Scientist: The target is the POLO box domain of the probable serine/threonine-protein kinase PLK from Dictyostelium discoideum: YISQYADFTNKYGLAYVLSNSYVGAYFNDSTKIVTLIESEIAYYMEHAKGTDGDGRRVLNVTQQHPHDTQKKVTLIKYFLNHFTN

The starting design is a 68-residue minibinder: SRRRRNKRMLRRKQRMLRMKERYVREHGAAAAGSAAGRRVREDILYLRDEIEILGDFIALAEREARAQ

Predicted complex (target, then binder):
């Protein structure tokens, strides 16, 4: 279940913490990032729900990414910071 | 605290942005065509995003504190 959430749907999307310690964000452009707290690995889903194509990518959040992807990585970092402090 | 840490980080990012914006202004067209200039312009884009995001999270934390 969702144990915490932050609603930034007016600008960014919805971020949430799951009871299994996963943190995710559902962004306004229908992409998602999910990561485990303290992990350097994140799962980025570009795929719109309902298509056969799979846009899932594994990201190393310590690396620099193209600007649009990097913005979402930065957002999940600050969501994590918000939830853990 | 979360708010104090975020404000320190915000001020640091703003200083970095001002330095990089100055670099671009002072070097003009030469910066546009060089690898160093391209990296600086990318850094500016990333810094602007971070500054906007940090500001939004500082405001969220303040709003949550007032709701207590």
């Amino acid at each position: 279940y969702i144990s915490q959430y932050a609603d930034f749907t007016n600008k960014y999307g919805l971020a949430y913490v799951l009871s299994n310690s996963y943190v995710g964000a559902y962004f306004n452009d229908s992409t998602k990032i999910v990561t485990l707290i303290e992990s350097e690995i994140a799962y980025y889903m570009e795929h719109a729900k309902g298509t056969d194509g799979d846009g899932r990518r594994v990201l190393n959040v310590t690396q620099q990414h193209p600007h649009d992807t990097q913005k979402k990585v930065t957002l999940i970092k600050y969501f994590l910071n918000h939830f853990t402090n | 605290s979360r708010r104090r840490r975020n404000k320190r980080m915000l001020r640091r990012k703003q200083r970095m942005l001002r330095m990089k914006e100055r670099y671009v202004r002072e070097h003009g067209a030469a910066a546009a065509g060089s690898a160093a200039g391209r990296r600086v312009r990318e850094d500016i884009l990333y810094l602007r995003d971070e500054i906007e995001i940090l500001g939004d999270f500082i405001a969220l934390a303040e709003r949550e504190a007032r709701a207590q």

What does the site look like?

Colleague: It is mostly helical, running from target His67 to Phe83, with loop residues such as Phe8, Lys11 and Tyr12 alongside. The binder's second helix lays Ile53, Leu54, Phe57 and Leu60 against a largely aromatic patch, while its first helix reaches the target's C-terminal end. All structures and binding effects here are computed, not measured.

Scientist: The first round is Phe57→Met, at a binder residue touching target Phe8, Tyr78, Phe79 and His82. Tell me if it compromises binding.

Colleague: No, predicted binding is intact, and the baseline stays. Methionine reaches the same residues, probably because it is flexible and hydrophobic enough to replace the ring.

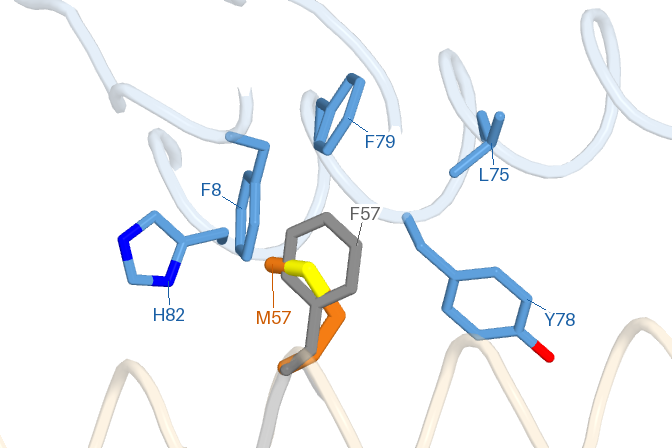
Binder Phe57→Met, with the old side chain gray, the new one orange, and target Phe8, Tyr78, Phe79 and His82 blue. Only one of the repeated predictions is pictured each time, with dashes for its possible hydrogen bonds; some don't hold up in repeat predictions, and the text doesn't count them.

Scientist: Binder Leu60 rests against target Phe8 and His82. Is Leu60→Ile something I'd regret ordering?

Colleague: Probably; predicted binding gets worse. Isoleucine keeps Phe8 but loses His82, as do binder Phe57 and Glu64. Branching nearer the backbone may fit this spot poorly.

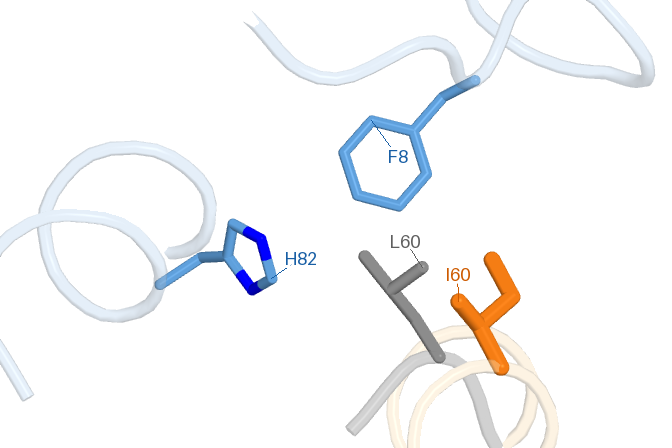
Binder Leu60→Ile beside target Phe8 and His82.

Scientist: Binder Glu52 lies against target Lys11 and forms a salt bridge with it. Summarise the binding consequence of Glu52→Gln.

Colleague: Essentially unaltered in the prediction, so the baseline stands. Glutamine only grazes target Lys11 and Tyr12, while binder Arg5 gains hydrogen bonds to the target backbone. The bridge may be dispensable, or those bonds may compensate.

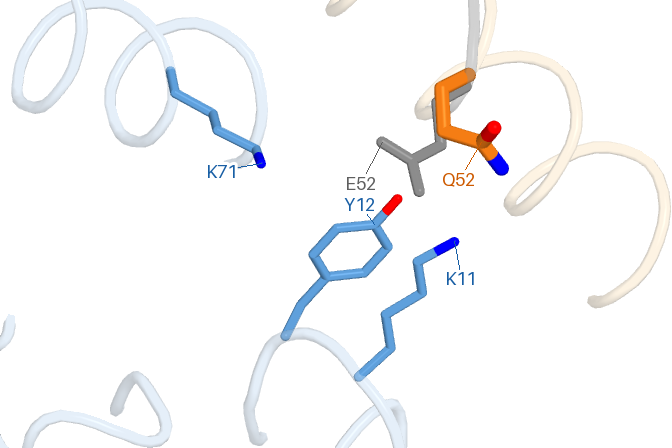
Binder Glu52→Gln with target Lys11, Tyr12 and Lys71.

Scientist: In the binder's first helix, Met9 touches target Tyr78. Tell me if Met9→Phe compromises binding.

Colleague: It doesn't; it is predicted to strengthen it, and this becomes the baseline. Phenylalanine also touches Tyr78, and binder Arg5 gains a hydrogen bond to the backbone of target Asn81. A rigid ring plausibly sits better against the tyrosine than a flexible chain does.

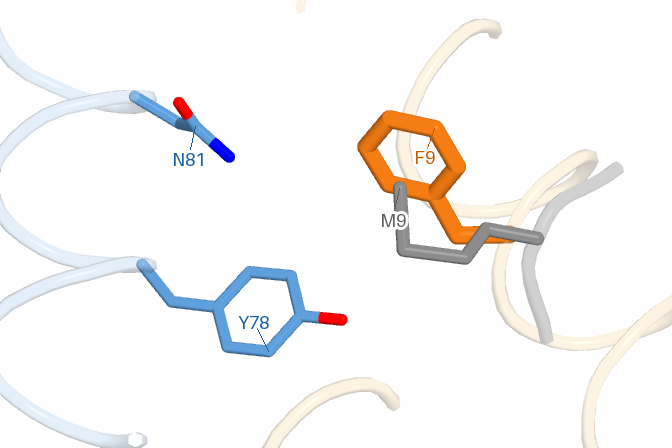
Binder Met9→Phe near target Tyr78 and Asn81.

Scientist: Binder Glu64, late in the second helix, hydrogen-bonds to target His82. Would I regret ordering Glu64→Gln?

Colleague: Probably; modelled binding gets far worse. Glutamine hardly meets His82, binder Arg2 loses its hold there too, and binder Arg5 loses its bond to target Asn81. The damage may reflect loosening across this end of the interface.

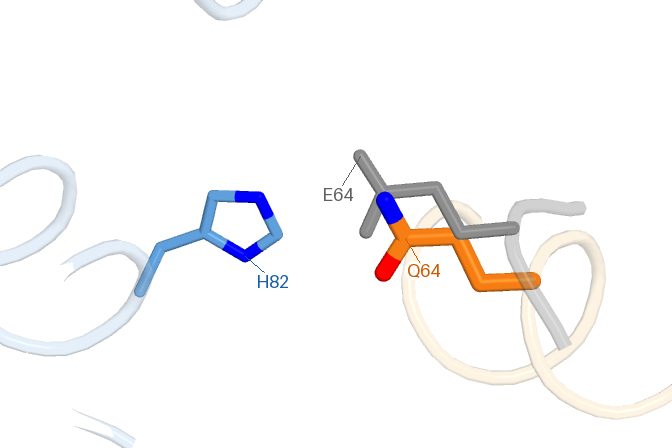
Binder Glu64→Gln beside target His82.

Scientist: Summarise the effect of Leu60→Ile on the Phe9 baseline, where the binder's leucine still touches target Phe8 and His82.

Colleague: Reduced binding is predicted again. Isoleucine once more misses His82, and binder Glu50 loses its salt bridge to target Lys77. The repeat suggests that shape matters here, beyond being hydrophobic.

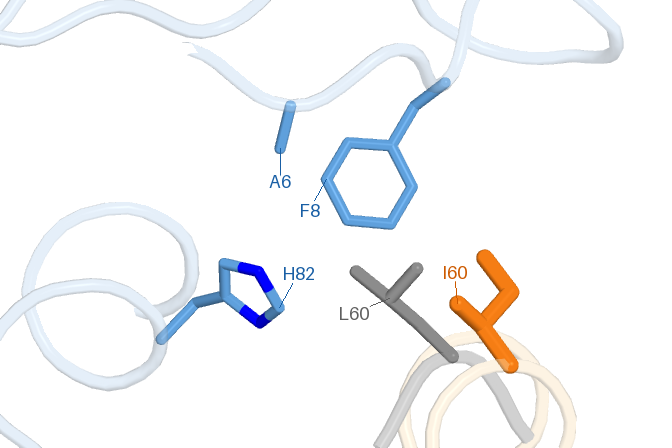
Binder Leu60→Ile with target Ala6, Phe8 and His82.

Scientist: Binder Arg2 leans on target His82 and hydrogen-bonds to its backbone. Tell me if Arg2→Met compromises binding.

Colleague: Yes, predicted binding is compromised. Methionine touches target Asn85 instead, and binder Arg5 and Phe9 lose contacts as well. Its side chain cannot donate a hydrogen bond, which may leave the first helix less well anchored.

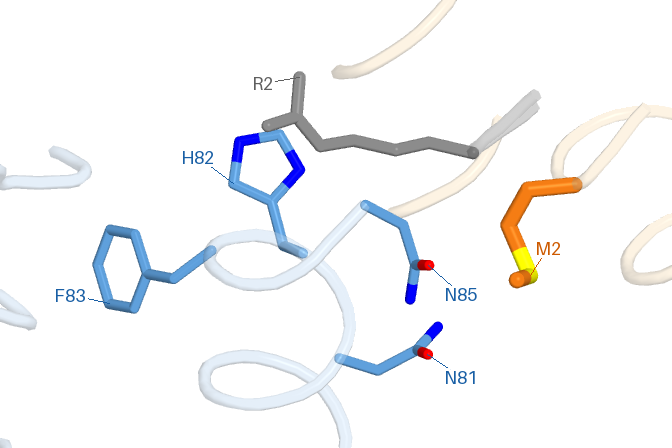
Binder Arg2→Met near target Asn81, His82, Phe83 and Asn85.

Scientist: Binder Phe57 still sits among target Phe8, Tyr78, Phe79 and His82. Would I regret Phe57→Met on this baseline?

Colleague: Not really; computed binding is about the same, and the mutation isn't kept. Methionine holds the same partners. Elsewhere, a salt bridge from binder Glu52 to target Lys71 appears, perhaps offsetting losses at binder Arg5, Phe9 and Glu50.

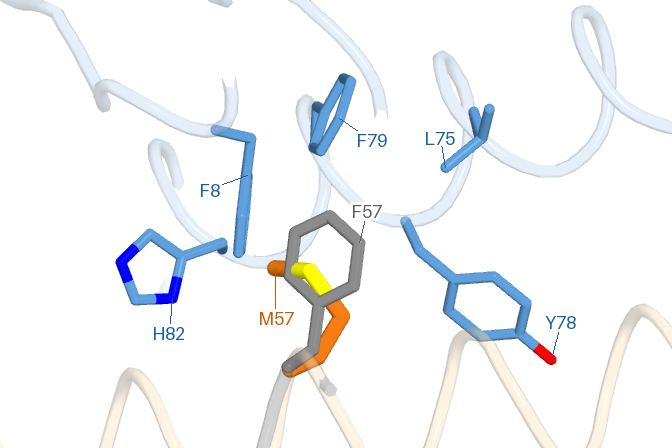
Binder Phe57→Met amid target Phe8, Leu75, Tyr78, Phe79 and His82.

Scientist: Summarise the consequence of Phe57→Leu, replacing the binder's ring among those same aromatic residues.

Colleague: Reduced predicted binding. Leucine keeps those partners, while binder Phe9 and Glu50 lose packing against target Tyr78. Methionine causes similar shifts without the penalty, so contacts alone explain little. Perhaps the shorter, branched leucine fills the space less well.

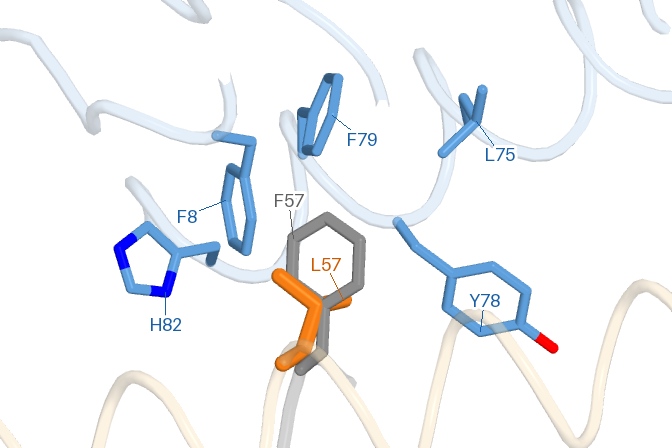
Binder Phe57→Leu amid target Phe8, Leu75, Tyr78, Phe79 and His82.

Scientist: Binder Gly55, in the second helix, has no steady contact with the target. Tell me if Gly55→His compromises binding.

Colleague: It doesn't; predicted binding strengthens, and His55 joins Phe9 in the baseline. Histidine makes no lasting contact either, so the interface offers no explanation. Glycine favors helices poorly, and replacing it may steady the helix that carries most of the binding surface.

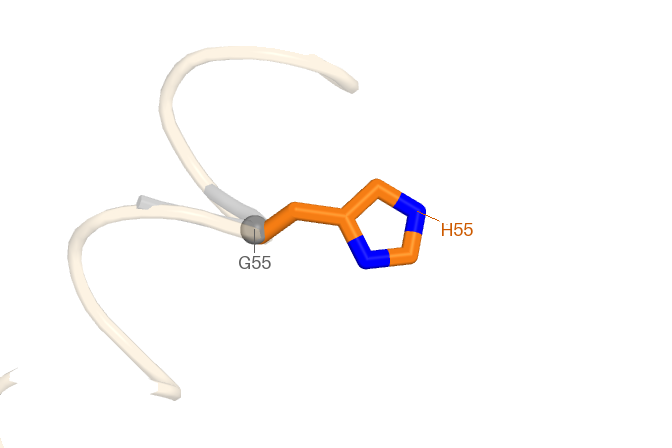
Binder Gly55→His, with no target residue close enough to be drawn.

Scientist: With His55 in place, binder Phe57 still meets target Phe8, Tyr78, Phe79 and His82. Is Phe57→Met an order I'd regret now?

Colleague: Not really; expected binding is about unchanged, and Phe57 stays. Methionine again preserves those contacts, suggesting that the position doesn't strictly need a ring.

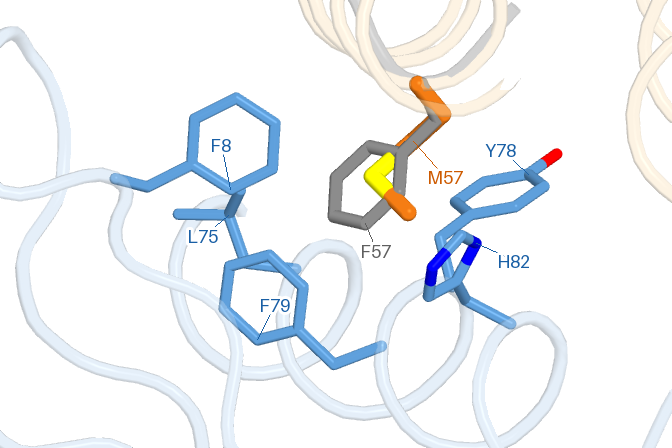
Binder Phe57→Met with target Phe8, Tyr78, Phe79 and His82.

Scientist: Summarise the consequence of Glu52→Asp, shortening the binder side chain that lies along target Lys11 and pairs with its charge.

Colleague: Essentially unaltered binding is predicted, so Glu52 remains. Aspartate keeps the salt bridge but gives up the packing. Since glutamine is tolerated too, neither length nor charge seems critical here.

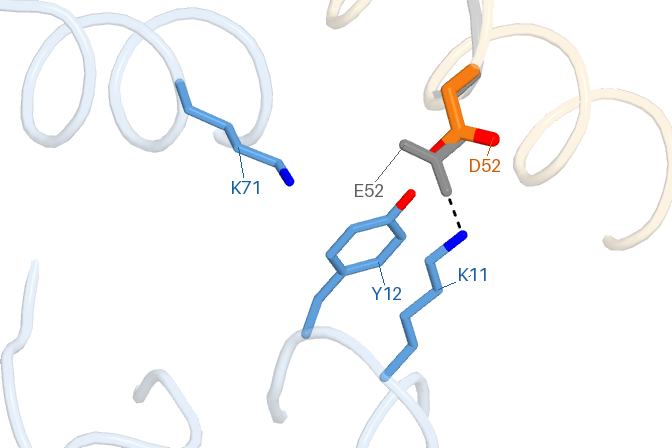
Binder Glu52→Asp near target Lys11, Tyr12 and Lys71.

Scientist: Binder Arg5 now touches target Asn81 and hydrogen-bonds to the backbone of Asn81, Thr84 and Asn85. Tell me if Arg5→His compromises binding.

Colleague: Yes, modelled binding is weaker. Histidine makes a hydrogen bond only to Asn81, and binder Phe9 loses target Tyr78. Arginine's reach and multiple donors probably suit the backbone carbonyls at the target's end.

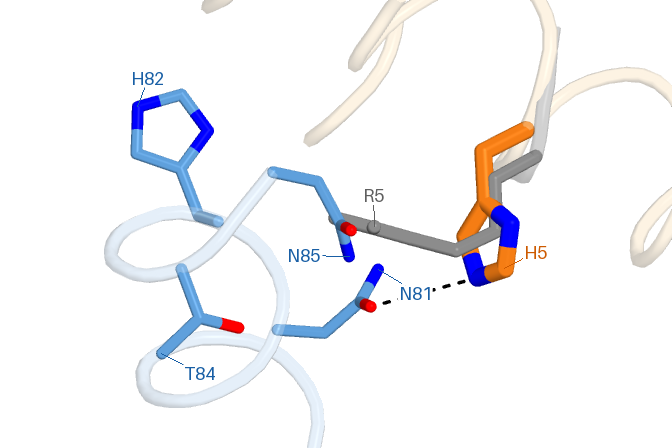
Binder Arg5→His with target Asn81, His82, Thr84 and Asn85.

Scientist: Back to binder Glu64 and its hydrogen bond to target His82. Would I regret ordering Glu64→Ser?

Colleague: Probably; predicted binding gets worse. Serine makes no consistent target contact, likely because it is too short, and binder Arg2 and Arg5 lose hydrogen bonds to target Asn85.

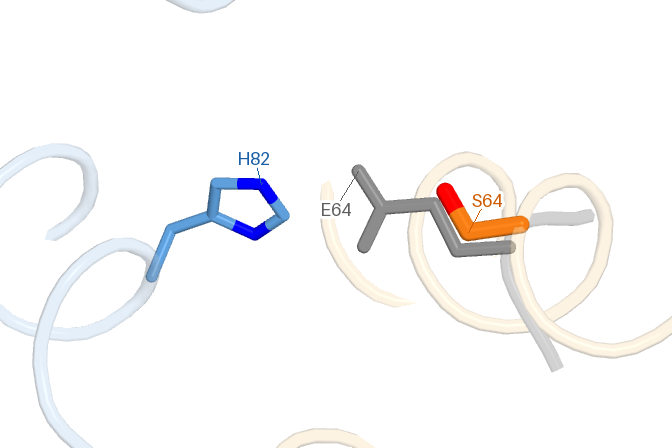
Binder Glu64→Ser beside target His82.

Scientist: Summarise the consequence of Glu64→Met, replacing that same partner of target His82.

Colleague: Roughly unaltered computed binding, and the baseline keeps Glu64. Methionine only brushes His82, so the hydrogen bond appears not to be essential. Glutamine brushes it too yet fares far worse, on an earlier baseline; the contacts at this position don't explain the difference.

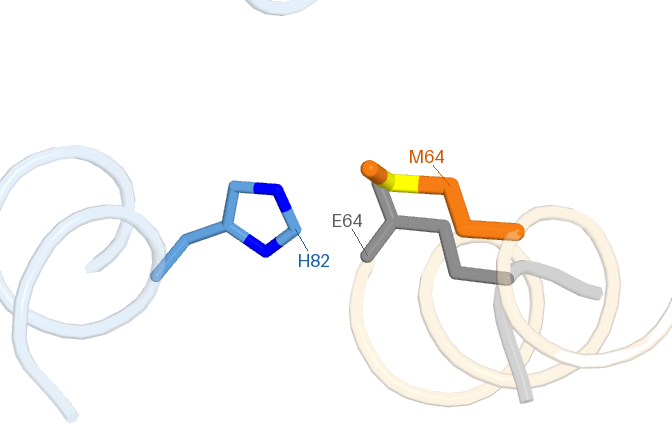
Binder Glu64→Met beside target His82.

Scientist: Binder Tyr46, in the second helix, touches target Gln64, His67 and Gln70 and hydrogen-bonds to the backbone of His65. Tell me if Tyr46→Asn compromises binding.

Colleague: It doesn't; it strengthens predicted binding and is kept. Asparagine touches only Gln70, so added contacts aren't the reason. A small polar side chain may suit this polar edge better than a bulky ring.

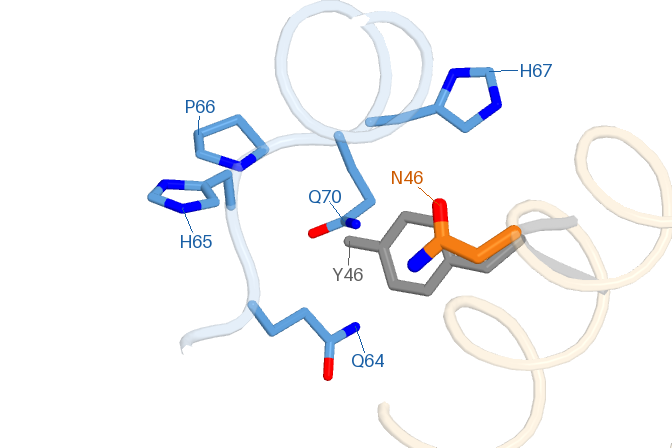
Binder Tyr46→Asn with target Gln64, His65, Pro66, His67 and Gln70.

Scientist: Which design comes out best overall?

Colleague: Met9→Phe/Tyr46→Asn/Gly55→His, which has a confidently modelled interface and is predicted to bind far better than the start: SRRRRNKRFLRRKQRMLRMKERYVREHGAAAAGSAAGRRVREDILNLRDEIEILHDFIALAEREARAQ

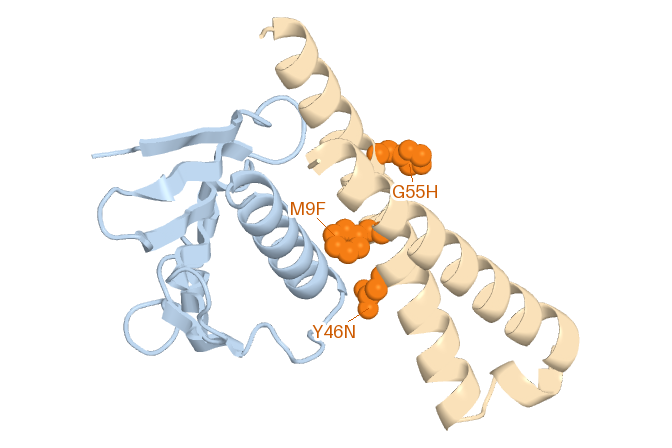
The whole final complex, with the target pale blue, the binder pale orange, and side chains that differ from the start as orange spheres.

Scientist: So what does this target want from a binder?

Colleague: The predictions favor a hydrophobic helical face, binder Ile53, Leu54, Phe57 and Leu60, over target Phe8, Tyr12, Tyr78, Phe79 and His82. Binder position 57 takes phenylalanine or methionine, and 60 prefers leucine. Around them, binder Asp49, Glu50 and Asp56 pair with target His67, Lys77 and Lys11 respectively. Those acidic residues, like Ile53 and Leu54, are never mutated, so their importance is inferred from contacts alone.

On the binder's first helix, the predictions favor arginines at 2 and 5 to reach the target's backbone, and phenylalanine at 9 against target Tyr78. On the second, they favor asparagine over tyrosine at 46 and histidine over glycine at 55, while 52 is tolerant and 64 accepts glutamate or methionine. They argue against leucine at 57, isoleucine at 60, methionine at 2, histidine at 5, and serine or especially glutamine at 64.